Designing a nanobody against UPF0102 protein E7326_03090

The target is UPF0102 protein E7326_03090, from Clostridia.

Target sequence: MSGSDIVRVGLLGEMIALAALRRKGMKLVCRRYRGGSGEIDLVMQDGKTLVFTEVKYRPMGRVGDGLHAVMQDKRRRLRSAAAHYLAAHPGQLADVRFDCVEVTRAGIRHVKNAF

Starting nanobody, numbered sequentially along the chain: QVQLVESGGGLVQAGASLRLSCAASGSGVSSNTVLMGWYRQAPGKQRELVAAINSKLDVINYADSVKGRFTISRDRAKNMVYLQMNSLKPEDTAVYYCNFRVSRGGEYDDSWGQGTQVTVSS

Predicted starting complex, target first:
């Protein structure tokens, strides 16, 4: 699998996740926000709540392949990037939440407050 | 149902310091607070933000007019929020209000204190 195919596959998973979240009434704020020690795949608005979203795209993988240690490190990096986002947008006086969207061959799983 | 008690206001001369305190109590204060902060209102003016803390990420926002002079802080265990005000100016004269924003069922419930007067004489 070439580097171009890997990038296109990552973008597809993100597009699928975004479409699913929009179908639930969430609105896109921005994509692939980089800040602090991490990156946020999707920043979404769910009503009055600002939602920092991690997308897991596993078209051939199994659900539940995430390790506990990987989840804790990801939580730390995601929260670092979220804090950077809020500092860069000082008018954002909103509640925050951290969600995960898993995209597999079997479907889409959206887990609220995953981190 | 959140109750807020402010203290620490007073009359001081320009250049002085004051420390405001706000004690919060009530249902949902520890678990559901999303923002805590200080607002002020001078006579004939609208209430304006002075400083706020995002409760979950501890990100702090200051009004430009107080940046570098004021410091907001909190004590999570005691549900206290503080405002250290240094290098006070006559234009800082206002009633200062503590605010706790609580999220319940996707809605915000803002609680306000009664206010504490800060007067800075030239």
């Amino acid at each position: 699998m070439s580097g171009s195919d890997i990038v296109r596959v990552g973008l597809l998973g993100e597009m699928i996740a975004l479409a699913a979240l929009r179908r639930k009434g969430m609105k896109l704020v921005c994509r692939r926000y980089r800040g602090g020690s991490g990156e946020i795949d999707l920043v979404m608005q769910d009503g009055k709540t600002l939602v920092f979203t991690e997308v897991k795209y596993r078209p051939m993988g199994r659900v539940g392949d995430g390790l506990h240690a990987v989840m804790q490190d990801k939580r730390r990096r995601l929260r670092s990037a979220a804090a950077h986002y809020l500092a860069a947008h000082p008018g954002q006086l909103a509640d925050v939440r951290f969600d995960c969207v898993e995209v597999t061959r079997a479907g889409i799983r959206h887990v609220k407050n995953a981190f | 149902q959140v109750q807020l008690v402010e203290s620490g206001g007073g009359l001081v001369q320009a250049g002085a310091s004051l420390r405001l305190s706000c004690a919060a109590s009530g249902s949902g204060v520890s678990s559901n607070t999303v923002l805590m902060g200080w607002y002020r209102q001078a006579p004939g003016k609208q209430r304006e933000l002075v400083a706020a803390i995002n409760s979950k990420l501890d990100v702090i926002n200051y009004a430009d007019s107080v940046k570098g002079r004021f410091t907001i802080s909190r004590d999570r265990a005691k549900n206290m929020v503080y405002l250290q005000m240094n290098s006070l100016k006559p234009e800082d004269t206002a009633v200062y209000y503590c605010n706790f924003r609580v999220s319940r069922g996707g809605e915000y419930d803002d609680s306000w204190g009664q206010g504490t007067q800060v007067t800075v004489s030239s």

All structures and binding effects here are model predictions, so experiments might show something different.

1. Problem: What does V59→W do in the nanobody's CDR2?

Solution: It is predicted to impair binding severely. The valine rests against the target's helical residues A83, L86 and A87, whereas the variant finds no reliable pose. Tryptophan is probably too bulky for this spot.

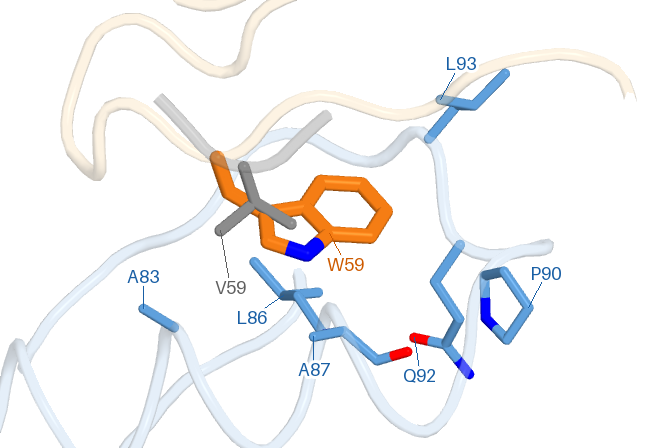
V59→W near target A83, L86 and A87, with the old side chain gray, the new one orange and target residues blue. Here and below, any dashes link polar atoms that lie close in one sampled model; the text goes by what most predictions agree on, which may be fewer bonds.

2. Problem: How does the starting design respond to L57→F/S103→T, in CDR2 and CDR3?

Solution: The pair is computed to be unfavorable. F57 keeps leucine's contacts with target A82, L86, V96 and F98, but trades R79 for A83, and the nanobody shifts. Position 103 merely grazes the target before and after.

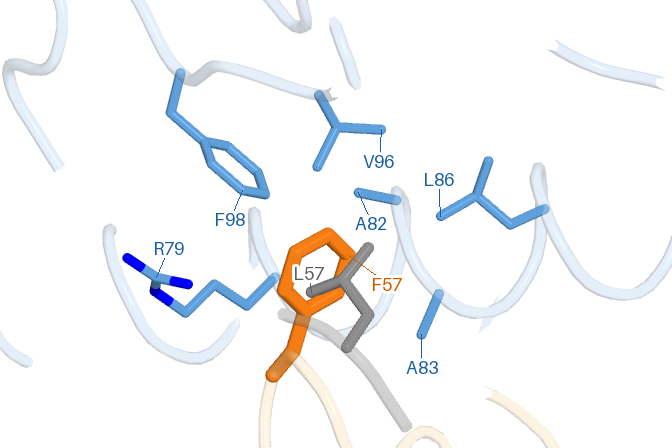
L57→F among target R79, A82, A83, L86, V96 and F98.

3. Problem: And L57→F alone?

Solution: This is predicted to diminish binding, so the threonine is not needed for a loss. The nanobody shifts again, its Y39 gaining a hydrogen bond to the target's A87 backbone while its V34, L35 and N54 leave target D95, L93 and L86, respectively. The rigid ring may fit this nonpolar patch less well than leucine.

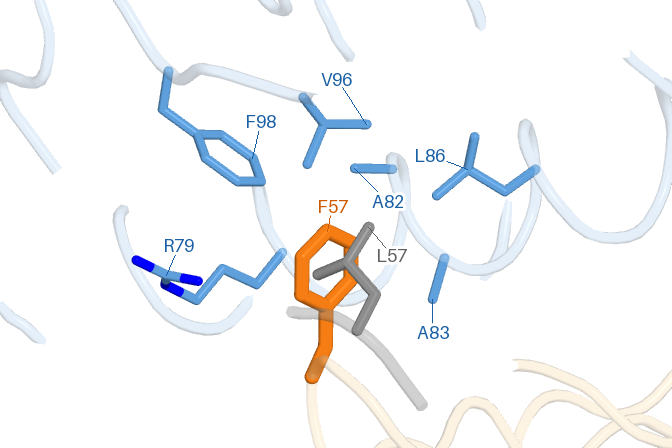
L57→F beside target A82, L86, V96 and F98.

4. Problem: What follows from placing a negative charge in CDR2 with N61→D?

Solution: The change is computed to be strongly unfavorable. The asparagine lies against target P90, and with aspartate no dependable pose emerges. Since the two are similar in shape, the likely cost is a charge beside a nonpolar surface.

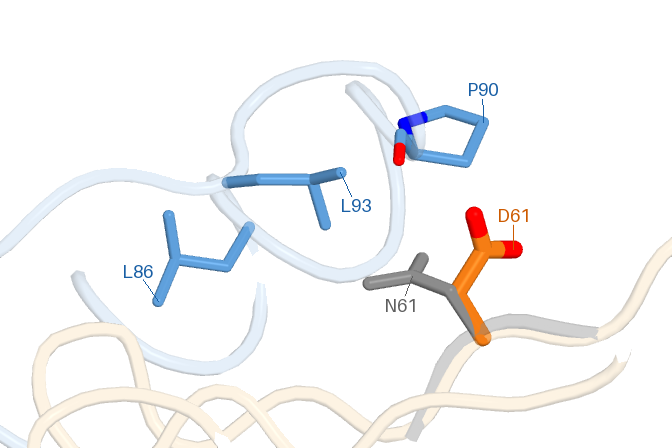
N61→D near target L86, P90 and L93.

5. Problem: How does the CDR2 pair K56→S/N61→L fare?

Solution: It is predicted to diminish binding sharply. K56 forms a salt bridge with target D95 and a hydrogen bond to the V96 backbone, both probably beyond serine's ability. The variant has no settled pose, however, and leucine replacing the asparagine beside target P90 may share the blame.

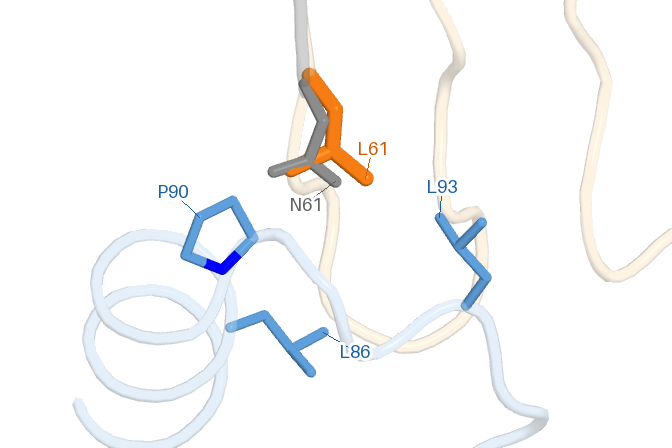
N61→L near target L86, P90 and L93.

6. Problem: What happens with N54→H/R101→Q, in CDR2 and CDR3?

Solution: Together they are predicted to impair binding greatly. N54 touches target L86, and R101 hydrogen-bonds to the target's L93 backbone. The variant cannot be placed reliably. Histidine may crowd its site or glutamine may fall short, but the pair cannot tell us which.

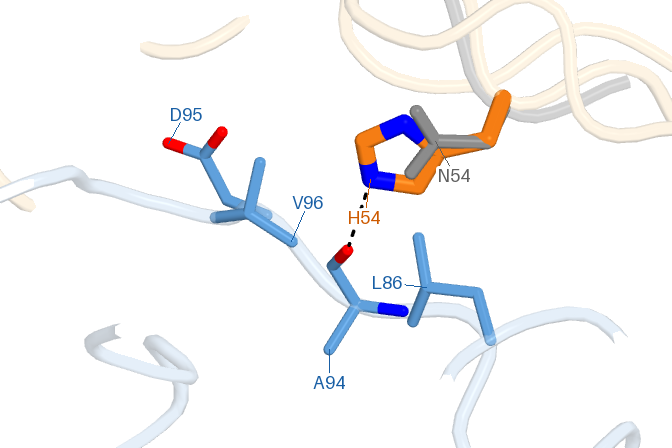
N54→H near target L86, A94, D95 and V96.

7. Problem: What does G105→R do in CDR3?

Solution: It is predicted to leave binding about the same. Neither residue makes lasting contact with the target, which plausibly explains the indifference. The starting sequence remains the best design so far.

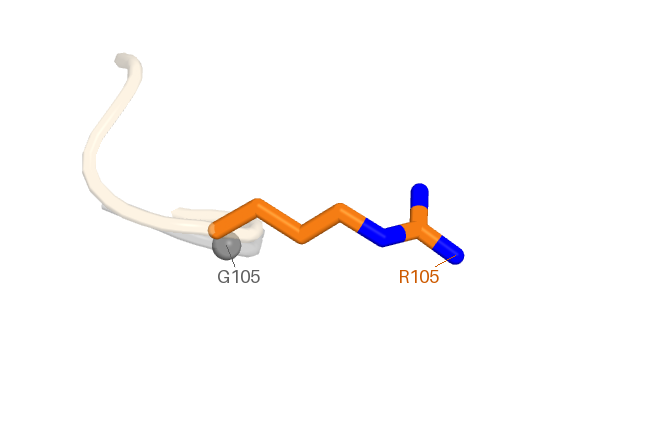
G105→R, with no target residue close enough to be drawn.

8. Problem: What if CDR3 loses a negative charge through D110→N?

Solution: This is predicted to improve binding, and it carries forward. Aspartate has no stable contact, but asparagine hydrogen-bonds to the target's P90 backbone and rests on L93. Its amide can donate a hydrogen to a carbonyl, which a carboxylate cannot. The nanobody also shifts, bringing its L35 and Y39 onto target A87. A similar shift accompanies L57→F, so N110's own contacts seem the likelier source of the gain.

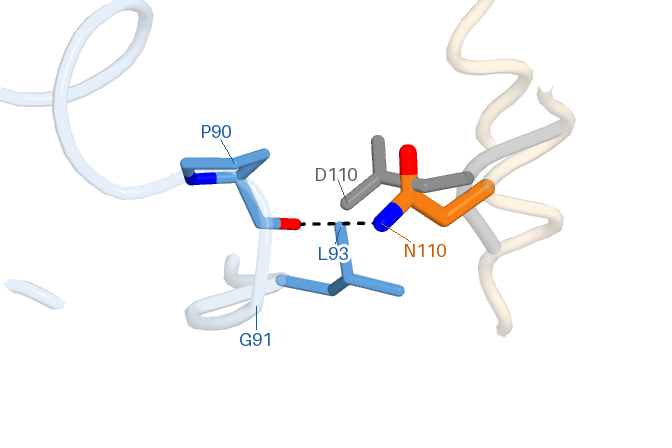
D110→N beside target P90, G91 and L93.

9. Problem: With N110 in place, what does V59→Q/N61→S do in CDR2?

Solution: The pair is predicted to boost binding, and both changes are kept. In the shifted pose, valine and glutamine alike contact target R79, S80 and A83. Serine retains asparagine's contact and backbone hydrogen bond with target H84 but drops A83. These contacts do not explain the gain.

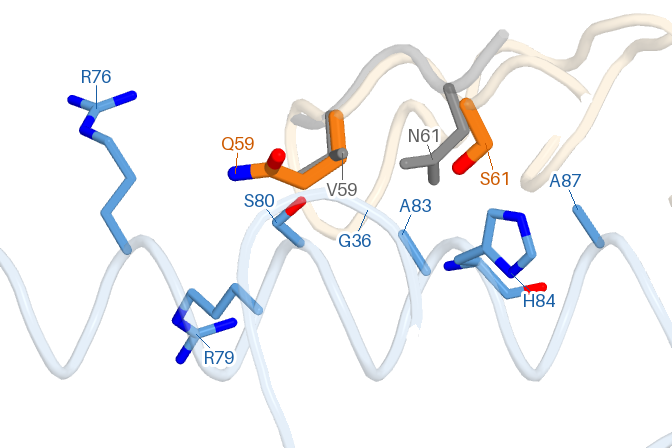
V59→Q/N61→S along target R79, S80, A83 and H84.

10. Problem: How does the best design so far respond to L57→D/R101→F?

Solution: The combination is computed to be highly unfavorable, and no credible pose remains. L57 now sits on target A82, A83 and F98, an unwelcoming place for a charge. R101 hydrogen-bonds to the target's L86 backbone, which phenylalanine's side chain cannot do. Either change could be responsible.

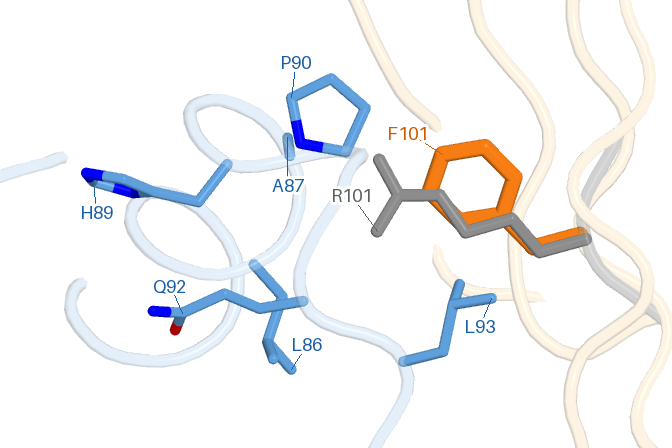
R101→F near target L86, A87, P90 and L93.

11. Problem: What about L35→P/N110→L, beside the CDR1 loop and in CDR3?

Solution: The pair is predicted to impair binding severely, leaving no reliable pose. Proline may distort the backbone where L35 meets target A87, while leucine cannot supply N110's hydrogen bond to target P90. Their effects cannot be separated here.

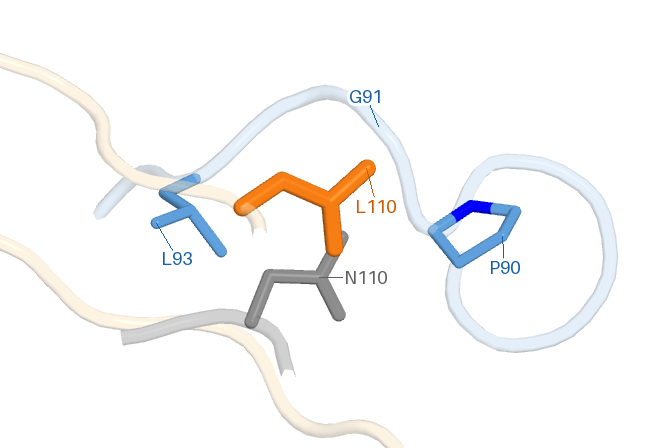
N110→L beside target P90, G91 and L93.

12. Problem: What happens if S61→N restores the original residue while Q59 stays?

Solution: The reversal is predicted to diminish binding, so serine contributes in its own right. Asparagine keeps the interactions with target H84 and regains A83, yet the extra contact brings no net benefit. Perhaps the smaller side chain sits more easily against the helix.

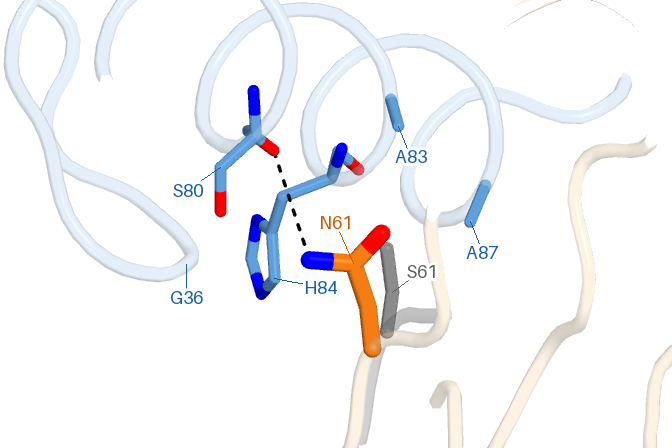
S61→N near target A83, H84 and A87.

13. Problem: What does exchanging one aromatic residue for another, Y108→W, do in CDR3?

Solution: It is computed to be favorable and joins the best design so far. Tryptophan stays on target L93 and A94 while giving up tyrosine's hydrogen bonds to the A94 backbone and D95. The nanobody's R101 also gains contact with L93. Broader nonpolar packing seems to outweigh the lost bonds.

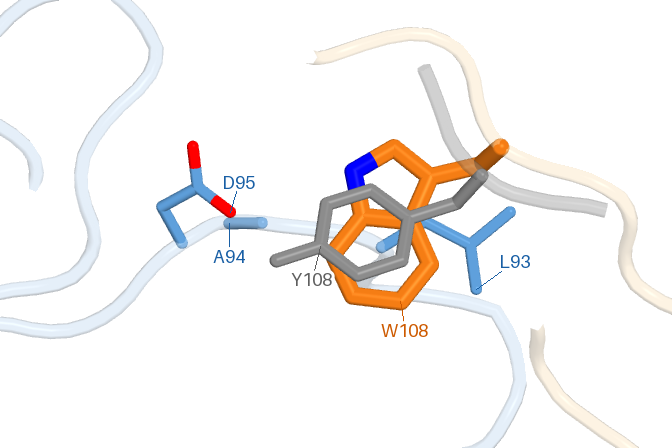
Y108→W beside target L93, A94 and D95.

14. Problem: How does Q59→V/N110→E fare in this new background?

Solution: It is predicted to diminish binding greatly, with no trustworthy pose. Valine has already been tolerated against target R79, S80 and A83. That casts suspicion on glutamate, which like aspartate cannot donate a hydrogen bond to the target's P90 backbone, though it is not tested alone.

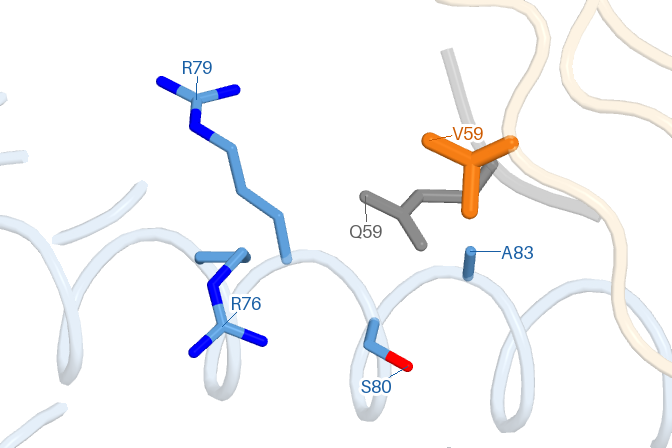
Q59→V near target R76, R79, S80 and A83.

15. Problem: What do two larger CDR2 side chains, Q59→R/S61→H, bring?

Solution: They are computed to be strongly unfavorable. The nanobody adopts another pose, in which R59 has no lasting contact and H61 meets target P90 instead of H84. Repulsion from target R79 or crowding at the helix could be the cause.

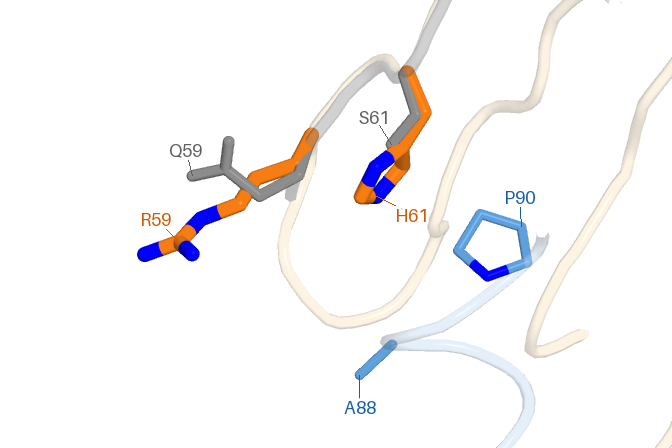
Q59→R/S61→H with target A88 and P90.

16. Problem: What comes of adding opposite charges with Q59→E/W108→R?

Solution: This variant is predicted to impair binding. E59 keeps glutamine's contacts with target R79, S80 and A83. R108 still touches target L93 and gains a hydrogen bond to its backbone and a salt bridge with D95, but leaves A94. The new bonds may not repay the loss of aromatic packing, although glutamate could also be at fault.

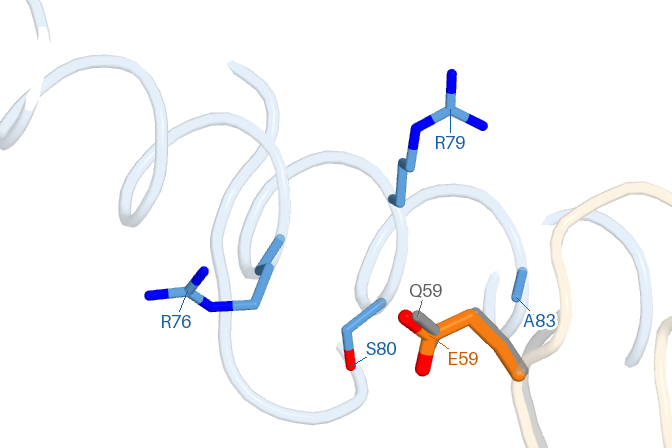
Q59→E near target R76, R79, S80 and A83.

17. Problem: What does the single change Q59→L do?

Solution: It is predicted to diminish binding sharply. Leucine still touches target R79 and A83 but no longer S80. Glutamine's polar tip may suit this partly polar stretch better, yet valine is tolerated earlier, and one lost contact hardly explains so large a drop.

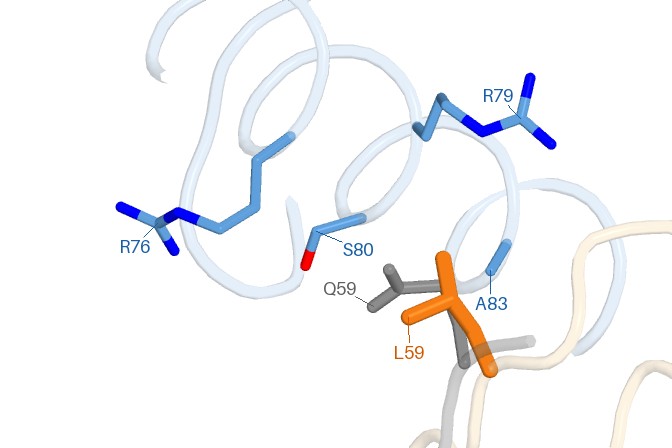
Q59→L near target R79, S80 and A83.

18. Problem: How does L57→H/S61→K play out in CDR2?

Solution: The pair is computed to be highly unfavorable. The pose changes, with position 57 leaving target A82, A83 and F98 and position 61 moving from target H84 to P90. Histidine may be too polar for leucine's site, or lysine too long for serine's.

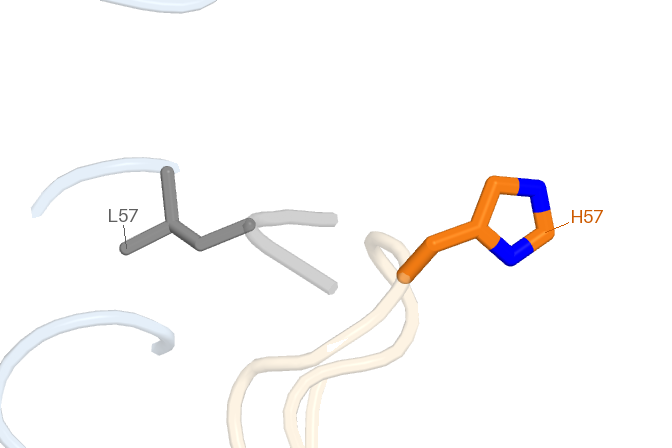
L57→H, with no target residue close enough to be drawn.

19. Problem: What does N110→W do in CDR3?

Solution: It is predicted to impair binding. Tryptophan rests on target P90 but loses asparagine's hydrogen bond there and its contact with L93. The nanobody's G106 and W108 gain backbone hydrogen bonds to target A94 and Q92, while its R101 and W112 leave L93 and P90. A compact amide apparently fits this loop better.

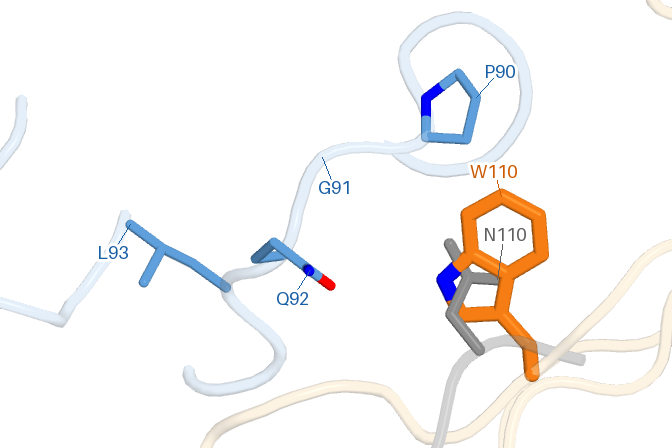
N110→W beside target P90, G91, Q92 and L93.

The best design overall is variant 13, carrying V59→Q/N61→S/Y108→W/D110→N. It is predicted to bind far better than the start, through a confidently modelled interface.

Final nanobody: QVQLVESGGGLVQAGASLRLSCAASGSGVSSNTVLMGWYRQAPGKQRELVAAINSKLDQISYADSVKGRFTISRDRAKNMVYLQMNSLKPEDTAVYYCNFRVSRGGEWDNSWGQGTQVTVSS

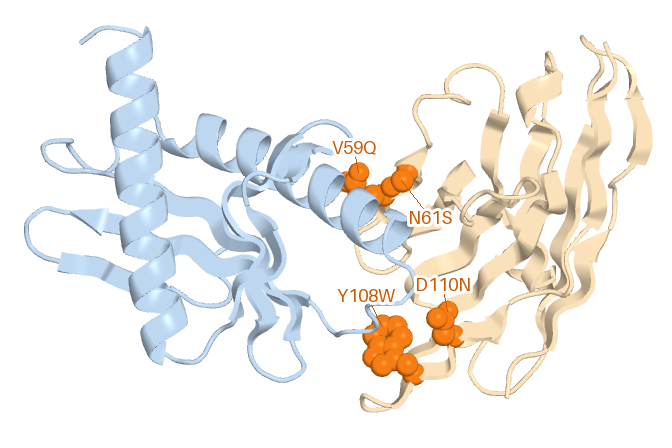
The final complex, with the target pale blue, the nanobody pale orange and the changed side chains as orange spheres.

What does this target want from a binder? Along its helix from R79 to A88, the predictions favor leucine at nanobody position 57 against target A82, A83 and nearby F98, glutamine at 59 against R79, S80 and A83, and a small serine at 61 against H84. The nanobody's L35, Y39 and L49 gather around target A87, with Y39 hydrogen-bonding to its backbone.

At the target's loop from P90 to A94, the predictions favor a broad aromatic side chain at 108, covering L93 and A94, and a compact, neutral hydrogen-bond donor at 110 for the P90 backbone. The nanobody's R101 hydrogen-bonds to the target's L86 backbone and, like its W112, lies against P90, though neither is changed alone.

The predictions argue against phenylalanine at 57, tryptophan or leucine at 59, aspartate or asparagine at 61, and aspartate or tryptophan at 110. They also discourage, less certainly because the changes come in pairs, polar residues at 57, large ones at 61, and charges at 59 or 108.